The starting design is a helical minibinder of 92 residues, modelled against a bacterial YbjN domain-containing protein. Every structure and binding effect described here is a computed prediction, and none has been measured.

Target sequence: MSNWDKDSFIEHMRENCSREIAKIGEAIIQFAEQHASDISWGRGTDHGTMTYRCDSDDGNLPLFHMTSIGQLNLQINFMRSKEIPPMVIRDVVIKLESNFLMDYDEDGYPSDVFVSMEDLFHTQSQVDKFIKTMEGATYRLKQ

Starting design: LSERYREARASIEKIEDPEKRAAGLKMLEDGREIVKEAGDYAEIAKNFSPDDVANYFQNLLIENGLAQEMAAFSQKELEELLANIAFALIDQ

This is the structural model for those sequences.
């Protein structure tokens, strides 16, 4: 059966990612356990998917997914399609673009495609800024 | 199997790129089992817009480990494909 949990997810990251990416994954999981309204670990046969969910006035929303193979999916386009409070979305986008400024096409946006964590996180400061951004978004959505 | 499902499958089978065709078929076939197991898909489809249903379906695929299949497509291709599959699976 392909029901993942925290322990199997972490073990798979340690086996399938660099040591540094697995440590970043564990830090993100620790953050998620402290701040998410719900966490799920996925049902995939080949890898786990941690989904970080946050309660809001517009329901329980997925903010991001992290796979046990070191990928992130940021649900920005999902939130834009629902017209979630514009200030929350705008603040998150600004912080993501300024802190993880990658050379994307203007039409490219990381919100609903997977990006490699190795491509996002080169310093501890970037990890801390990602966590801070998700924490701020969580706080503002819960209001 | 419903006519909507057969039509979606036929459309995916016309994709020229074999990698994209295989990924699309897997999203359709696994998606059918995933929505049946989720249990609330028909209720979601009844109460929400087509775009909301497609987004819900996308998140089901992500949570069920289909990230790499989705990555075979450009953003625009994926949006069209997910909308078609999500619609085809409403009666499952």
């Amino acid at each position: 059966m392909s029901n993942w949990d925290k322990d199997s997810f972490i073990e798979h990251m340690r086996e399938n990612c660099s040591r540094e990416i697995a440590k970043i994954g564990e830090a993100i999981i620790q953050f998620a356990e402290q701040h998410a309204s719900d966490i799920s670990w996925g049902r995939g046969t080949d890898h786990g998917t941690m989904t970080y969910r946050c309660d809001s006035d517009d329901g329980n929303l997925p903010l991001f997914h992290m796979t046990s193979i070191g990928q992130l999916n940021l649900q920005i386009n999902f939130m834009r399609s629902k017209e979630i409070p514009p200030m929350v979305i705008r603040d998150v986008v600004i912080k993501l673009e300024s802190n993880f400024l990658m050379d994307y096409d203007e039409d490219g946006y990381p919100s609903d495609v997977f990006v490699s964590m190795e491509d996002l996180f080169h310093t501890q400061s970037q990890v801390d800024k990602f966590i801070k951004t998700m924490e701020g978004a969580t706080y503002r959505l819960k209001q | 199997l419903s006519e909507r499902y057969r039509e979606a499958r036929a459309s995916i089978e016309k994709i020229e790129d074999p990698e994209k065709r295989a990924a699309g078929l897997k999203m359709l076939e696994d998606g059918r089992e995933i929505v049946k197991e989720a249990g609330d898909y028909a209720e979601i489809a009844k109460n929400f817009s087509p775009d909301d249903v497609a987004n819900y379906f996308q998140n089901l695929l992500i949570e069920n480990g289909l990230a790499q299949e989705m990555a075979a497509f450009s953003q625009k291709e994926l949006e069209e494909l997910l909308a078609n599959i999500a619609f085809a699976l409403i009666d499952q």

The binder sits mainly on its fourth helix. Along it, Asp52 forms a salt bridge with target Lys82, Asn55 rests against target Phe78, and Asn59 hydrogen-bonds to target His65 and Gln75. Binder Ile62 lies against target His65 and Phe114 while its backbone bonds to target Thr49. Binder Glu63 pairs with target Arg53 and shares a backbone hydrogen bond with target Arg43.

Around this helix, binder Glu37 forms a salt bridge with target Arg43, and binder Ala67, Gln68 and Gln75 meet target Phe114, Ile69 and Val113, respectively. Each candidate in this ranked series is made from the best design so far, the template, and compared with it.

## Candidate 1: position 55

With tyrosine in place of Asn55, the binder likely binds more loosely. The asparagine sits on helix 4 against target Phe78, where an aromatic partner might seem a natural fit. The variant cannot be placed reliably on the target, however, so a poor fit for the larger ring is only an inference. Asn55 stays.

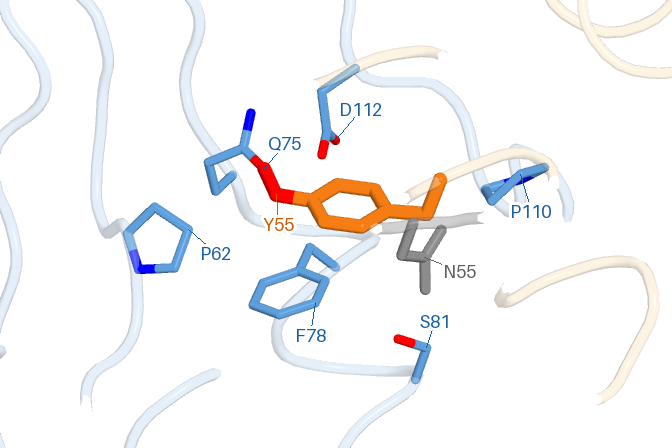
Tyrosine in place of binder Asn55 near target Gln75, Phe78 and Ser81, with the old side chain gray, the new one orange and the target's residues blue. These views use one predicted model apiece and draw its polar contacts as dashes; only those that persist from model to model count as bonds in the text.

## Candidate 2: position 67

With histidine in place of binder Ala67, the predicted affinity for the target is lower. Alanine sets its methyl group from helix 5 against target Phe114. Histidine is larger and more polar, and may not suit such a close nonpolar contact, although the variant's position is too uncertain to show this. The template is unchanged.

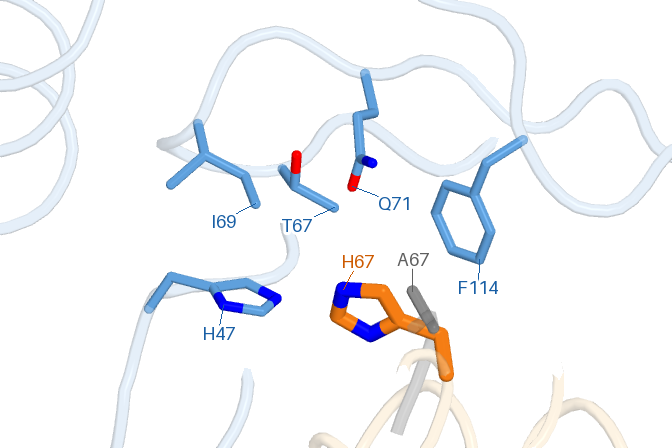
Histidine in place of binder Ala67, with target Thr67, Ile69 and Phe114.

## Candidate 3: position 58

Putting arginine in place of Gln58 in the binder should make binding weaker. This helix 4 glutamine only brushes target Asp112. Arginine could in principle pair with that carboxylate, but no dependable model of the complex emerges to support a salt bridge. The contacts leave the loss unexplained, and the mutation is dropped.

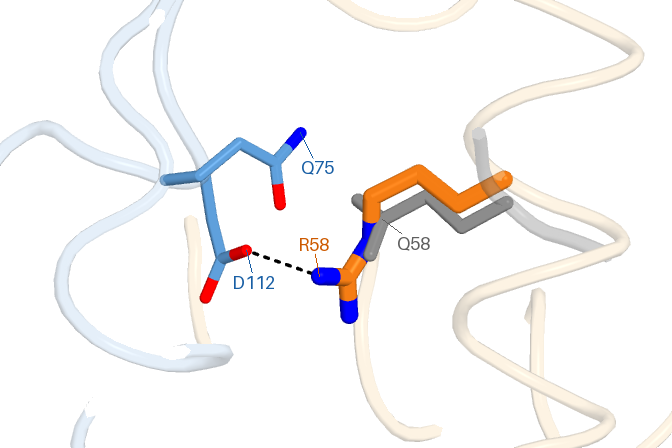
Arginine in place of binder Gln58, with target Gln75 and Asp112.

## Candidate 4: position 59

If aspartate goes in place of binder Asn59, the template is expected to remain by far the better binder. From the middle of helix 4, the asparagine hydrogen-bonds to target His65 and Gln75, whereas the variant finds no clear seat. Aspartate keeps the shape but gives up the amide's hydrogen-bond donor and adds a charge, which suggests that the neutral amide matters here.

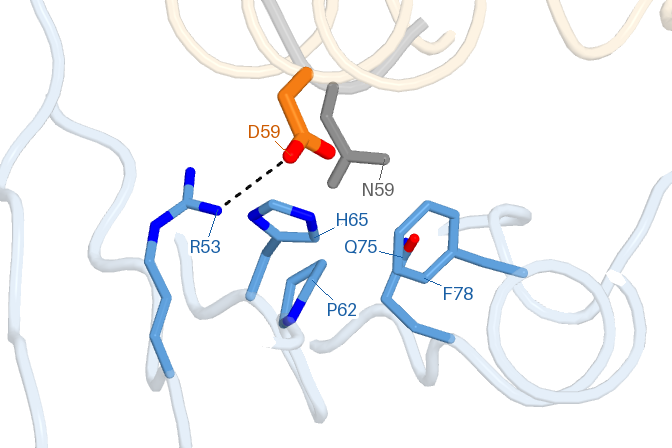
Aspartate in place of binder Asn59, with target His65, Gln75 and Phe78.

## Candidate 5: position 65

With leucine in place of Gly65, the binder likely binds much more loosely. The glycine lies in the loop between helices 4 and 5, just grazing target Gly44, His47 and Thr49. The variant has no trustworthy placement. Leucine may lack room, or the turn may need backbone angles that glycine adopts most easily. The glycine is kept.

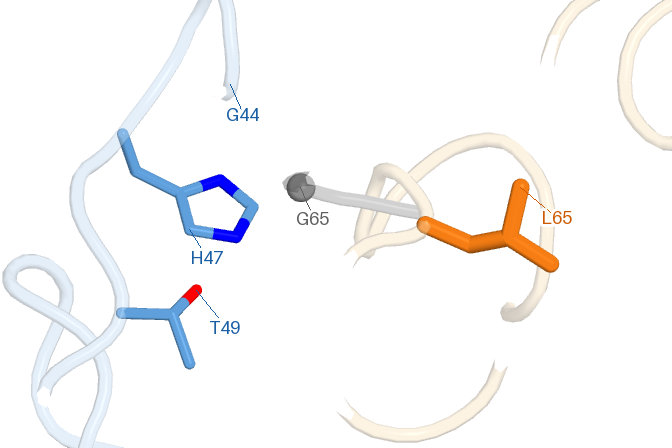
Leucine in place of binder Gly65, laid onto the earlier design's pose, with target Gly44, His47 and Thr49.

## Candidate 6: position 52

With glutamate in place of binder Asp52, the computed affinity is higher. The aspartate on helix 4 forms a salt bridge with target Lys82, while the glutamate makes only glancing contact with target Ser81 and Lys82 in this model. Glutamate carries the same charge with more reach, but these contacts do not account for the gain. This candidate becomes the template, and Glu52 is carried forward.

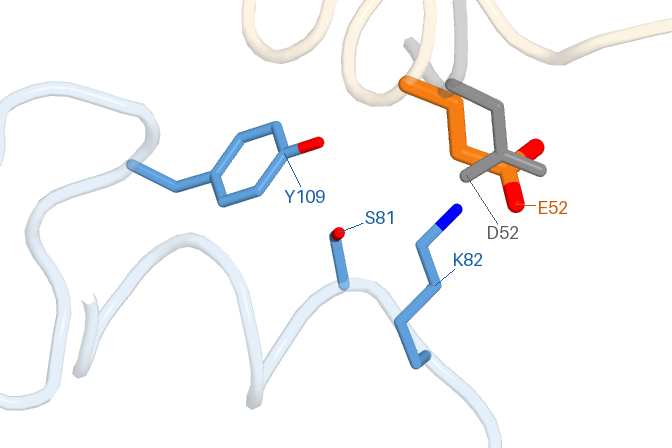
Glutamate in place of binder Asp52, with target Ser81, Lys82 and Tyr109.

## Candidate 7: position 55

Placing phenylalanine on the binder in place of Asn55 should weaken binding. The ring does find a seat, keeping the contact with target Phe78 and extending to target Asn77 and Ser81. Broader contact is therefore no guarantee of a better design. As with tyrosine, one reading is that this partly polar patch prefers a small amide. The template keeps Asn55.

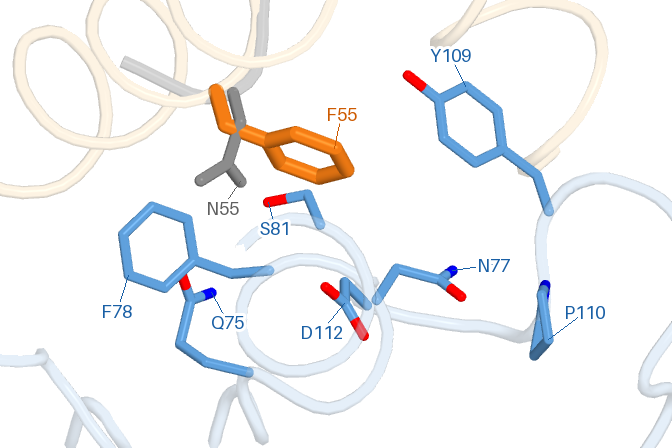
Phenylalanine in place of binder Asn55, with target Asn77, Phe78 and Ser81.

## Candidate 8: position 62

If asparagine goes in place of binder Ile62, the template is predicted to stay well ahead as a binder. Isoleucine, near the end of helix 4, presses a nonpolar surface against the rings of target His65 and Phe114. The variant's binding geometry is unresolved, but a smaller, polar side chain would plausibly cover those rings poorly and cost more to remove from water.

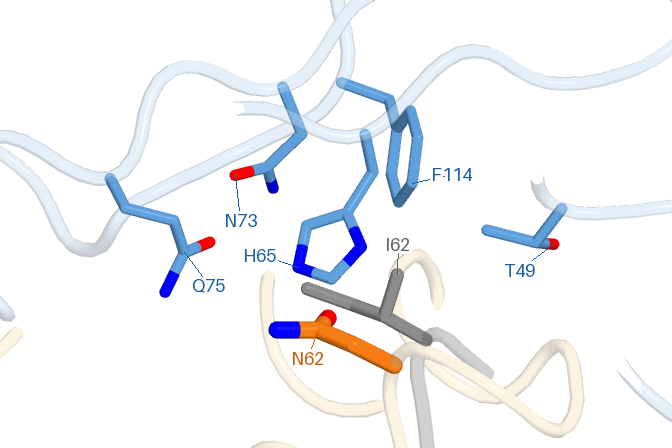
Asparagine in place of binder Ile62, with target Thr49, His65 and Phe114.

## Candidate 9: position 55

With leucine in place of Asn55, the binder likely holds the target far more loosely. Leucine is closer to asparagine in size than either aromatic residue, and might be expected to suit target Phe78, yet the variant has no reliable docking. Bulk alone is thus an unlikely explanation at this position. All three replacements remove the amide, which may be the common cause. Asn55 is retained.

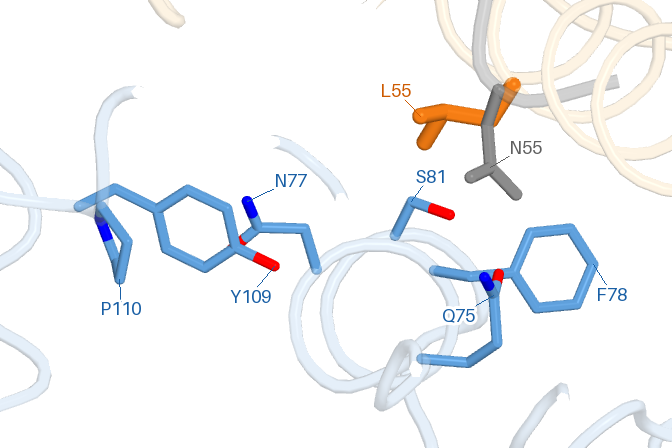
Leucine in place of binder Asn55, with target Gln75, Asn77, Phe78 and Ser81.

## Candidate 10: position 67

With glutamate in place of binder Ala67, the modelled affinity is much lower. The mutation would put a long, charged side chain where a methyl group meets target Phe114, and no convincing complex results. Taken with the histidine variant, this suggests a spot that needs something small and nonpolar. The alanine remains.

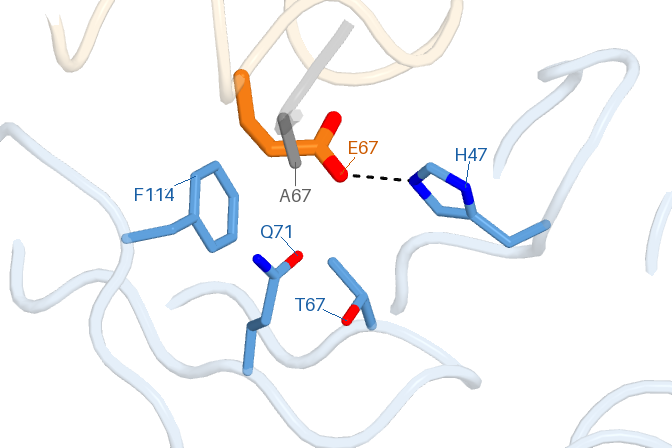
Glutamate in place of binder Ala67, with target His47, Thr67, Gln71 and Phe114.

## Candidate 11: position 58

Putting alanine in place of binder Gln58 should make binding much weaker. In the current template, which carries Glu52, the glutamine hydrogen-bonds to the backbone of target Asp112. Alanine's side chain cannot make that bond and keeps no consistent contact with the target. Losing a polar group here may explain the drop, at least in this template. The mutation is set aside.

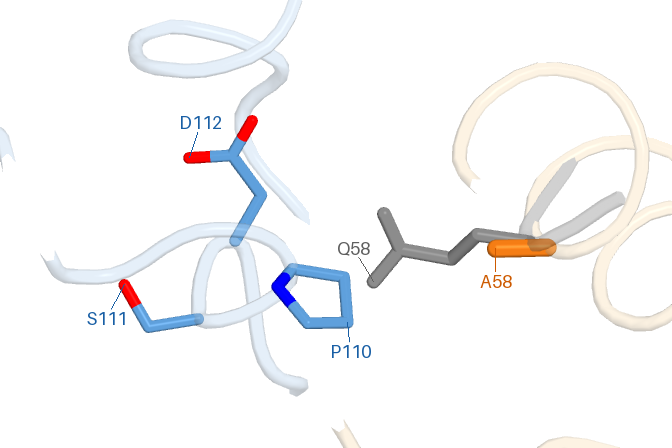
Alanine in place of binder Gln58, with target Pro110, Ser111 and Asp112.

## Candidate 12: position 62

If valine goes in place of binder Ile62, the template is expected to remain much the stronger binder. Valine is also nonpolar and branched, and only one carbon smaller, yet the variant no longer settles into a clear orientation. Alongside the asparagine result, this implies that filling the space against target His65 and Phe114 takes isoleucine's reach as well as its hydrophobicity.

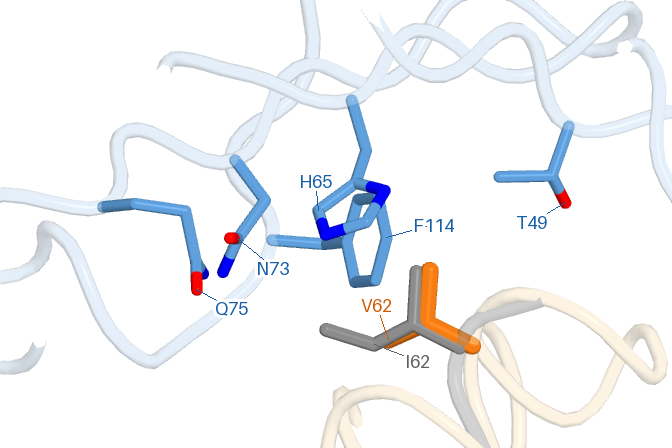
Valine in place of binder Ile62, with target Thr49, His65 and Phe114.

## Candidate 13: position 59

With serine in place of Asn59, the binder likely binds far less tightly. Serine can form hydrogen bonds, but its short hydroxyl side chain probably cannot bridge target His65 and Gln75 as the amide does. The model is too uncertain to check this. Since aspartate also fares badly, the site appears to need both the length and the chemistry of asparagine, which stays.

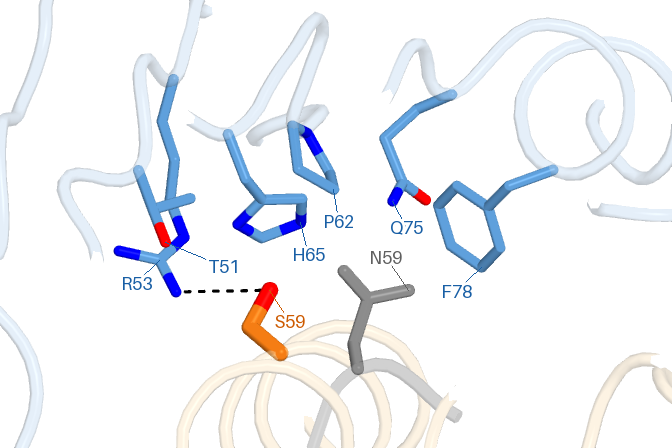
Serine in place of binder Asn59, with target Arg53, His65, Gln75 and Phe78.

## Candidate 14: position 79

With serine in place of binder Glu79, the predicted affinity is much higher. The glutamate on helix 6 simply leans on target Pro110. Serine hydrogen-bonds to the backbone of target Gly108 and Ser111, and to the side chain of that same Ser111. Binder Gln58 and Leu78 also come to rest against target Ser111.

A reasonable inference is that the short hydroxyl lets helix 6 approach this target loop and satisfy its polar groups, where the long, charged glutamate holds it off. This candidate becomes the template, carrying Glu52 and Ser79.

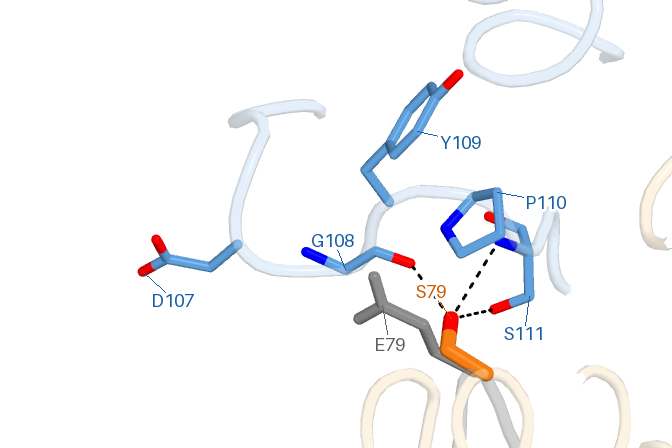
Serine in place of binder Glu79, with target Gly108, Tyr109, Pro110 and Ser111.

## Candidate 15: positions 48 and 58

Giving the binder leucine in place of Phe48 and serine in place of Gln58 should make binding tighter. Position 48 lies in a binder loop and only skims target Lys82 with either residue. Gln58 lies against target Ser111 and bonds to the backbone of target Asp112, whereas Ser58 has no persistent target contact. A hydrogen bond from the backbone of binder Gln75 to target Ser111 is also lost.

The contacts do not explain the gain, and neither mutation can be credited alone. The contrast with alanine at position 58 could reflect serine's polarity, the accompanying leucine, or the presence of Ser79. Both mutations pass into the template.

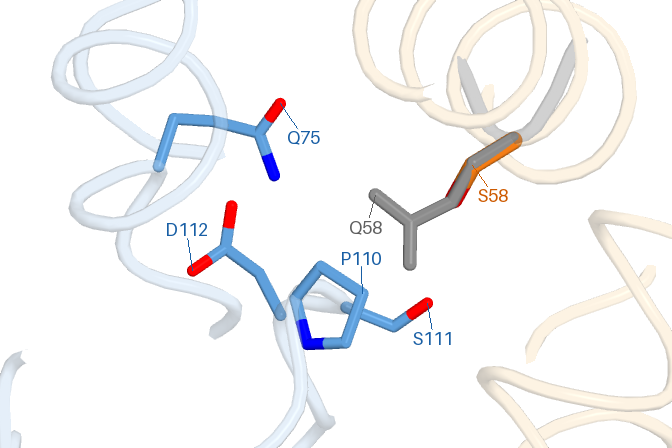
Serine in place of binder Gln58, with target Gln75, Pro110, Ser111 and Asp112.

## Candidate 16: positions 65 and 68

If the binder takes leucine in place of Gly65 and valine in place of Gln68, the template is predicted to remain the far better binder. In the template, the loop glycine lightly touches target Gly44, His47 and Thr49, and the helix 5 glutamine lies against target Ile69. The variant cannot be positioned with confidence. Leucine alone carries a large penalty in candidate 5 and may be enough to explain this one, so the effect of valine is unknown. Neither mutation is kept.

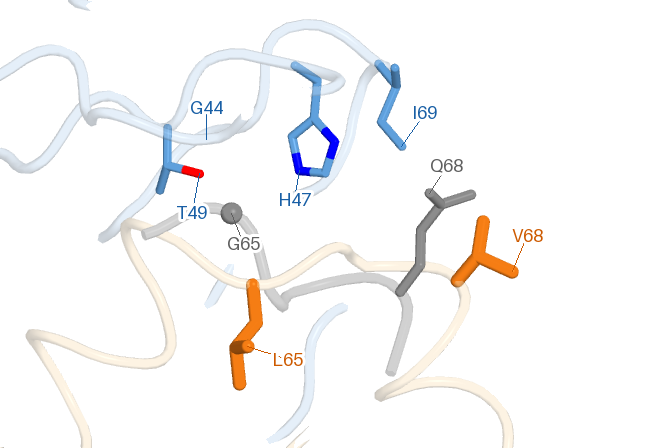
Leucine in place of binder Gly65 and valine in place of binder Gln68, with target Gly44, His47, Thr49 and Ile69.

## The best design and what the target favors

Candidate 15 is the best of the series and is predicted to bind far better than the starting design. It carries leucine in place of Phe48, glutamate in place of Asp52, and serine in place of both Gln58 and Glu79.

Final design: LSERYREARASIEKIEDPEKRAAGLKMLEDGREIVKEAGDYAEIAKNLSPDEVANYFSNLLIENGLAQEMAAFSQKELSELLANIAFALIDQ

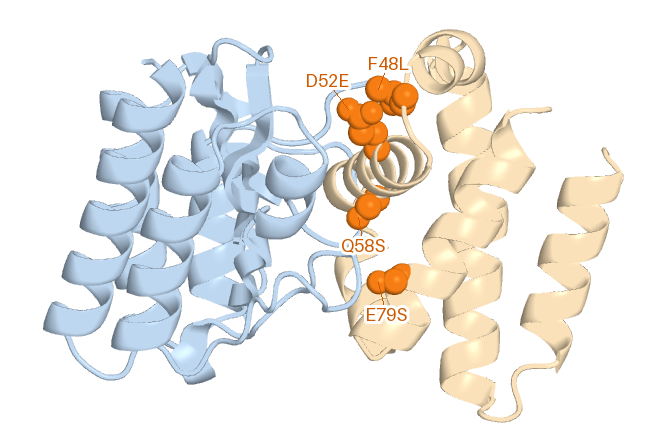
The whole final complex, with the target pale blue, the binder pale orange and the side chains that differ from the start as orange spheres.

The final interface is modelled with confidence. Binder Glu52 now forms a salt bridge with target Lys82 and rests on target Ser81. Binder Asn55 hydrogen-bonds to that same serine, consistent with a preference for the amide. On helix 6, binder Gln75, Lys76, Leu78 and Ser79 line the target loop from Tyr109 to Val113.

The predictions favor a binder anchored by helix 4, with Asn55 beside target Phe78 and Ser81, Asn59 bridging target His65 and Gln75, and the full bulk of Ile62 against target His65 and Phe114. They prefer glutamate to aspartate at binder position 52. They also favor small residues at close approaches: Gly65 in the binder's turn, Ala67 against target Phe114, and Ser79 offering a hydroxyl to target Ser111. Binder Leu48 and Ser58 are supported only as a pair, and binder Glu63 keeps its links to target Arg43 and Arg53 but is never varied.

On the binder, the predictions argue against aromatic residues or leucine at 55, arginine or alanine at 58 in the templates tried, leucine at 65, and larger polar or charged side chains at 67. At 59 and 62 they favor leaving asparagine and isoleucine alone, since even close chemical relatives carry a large predicted cost.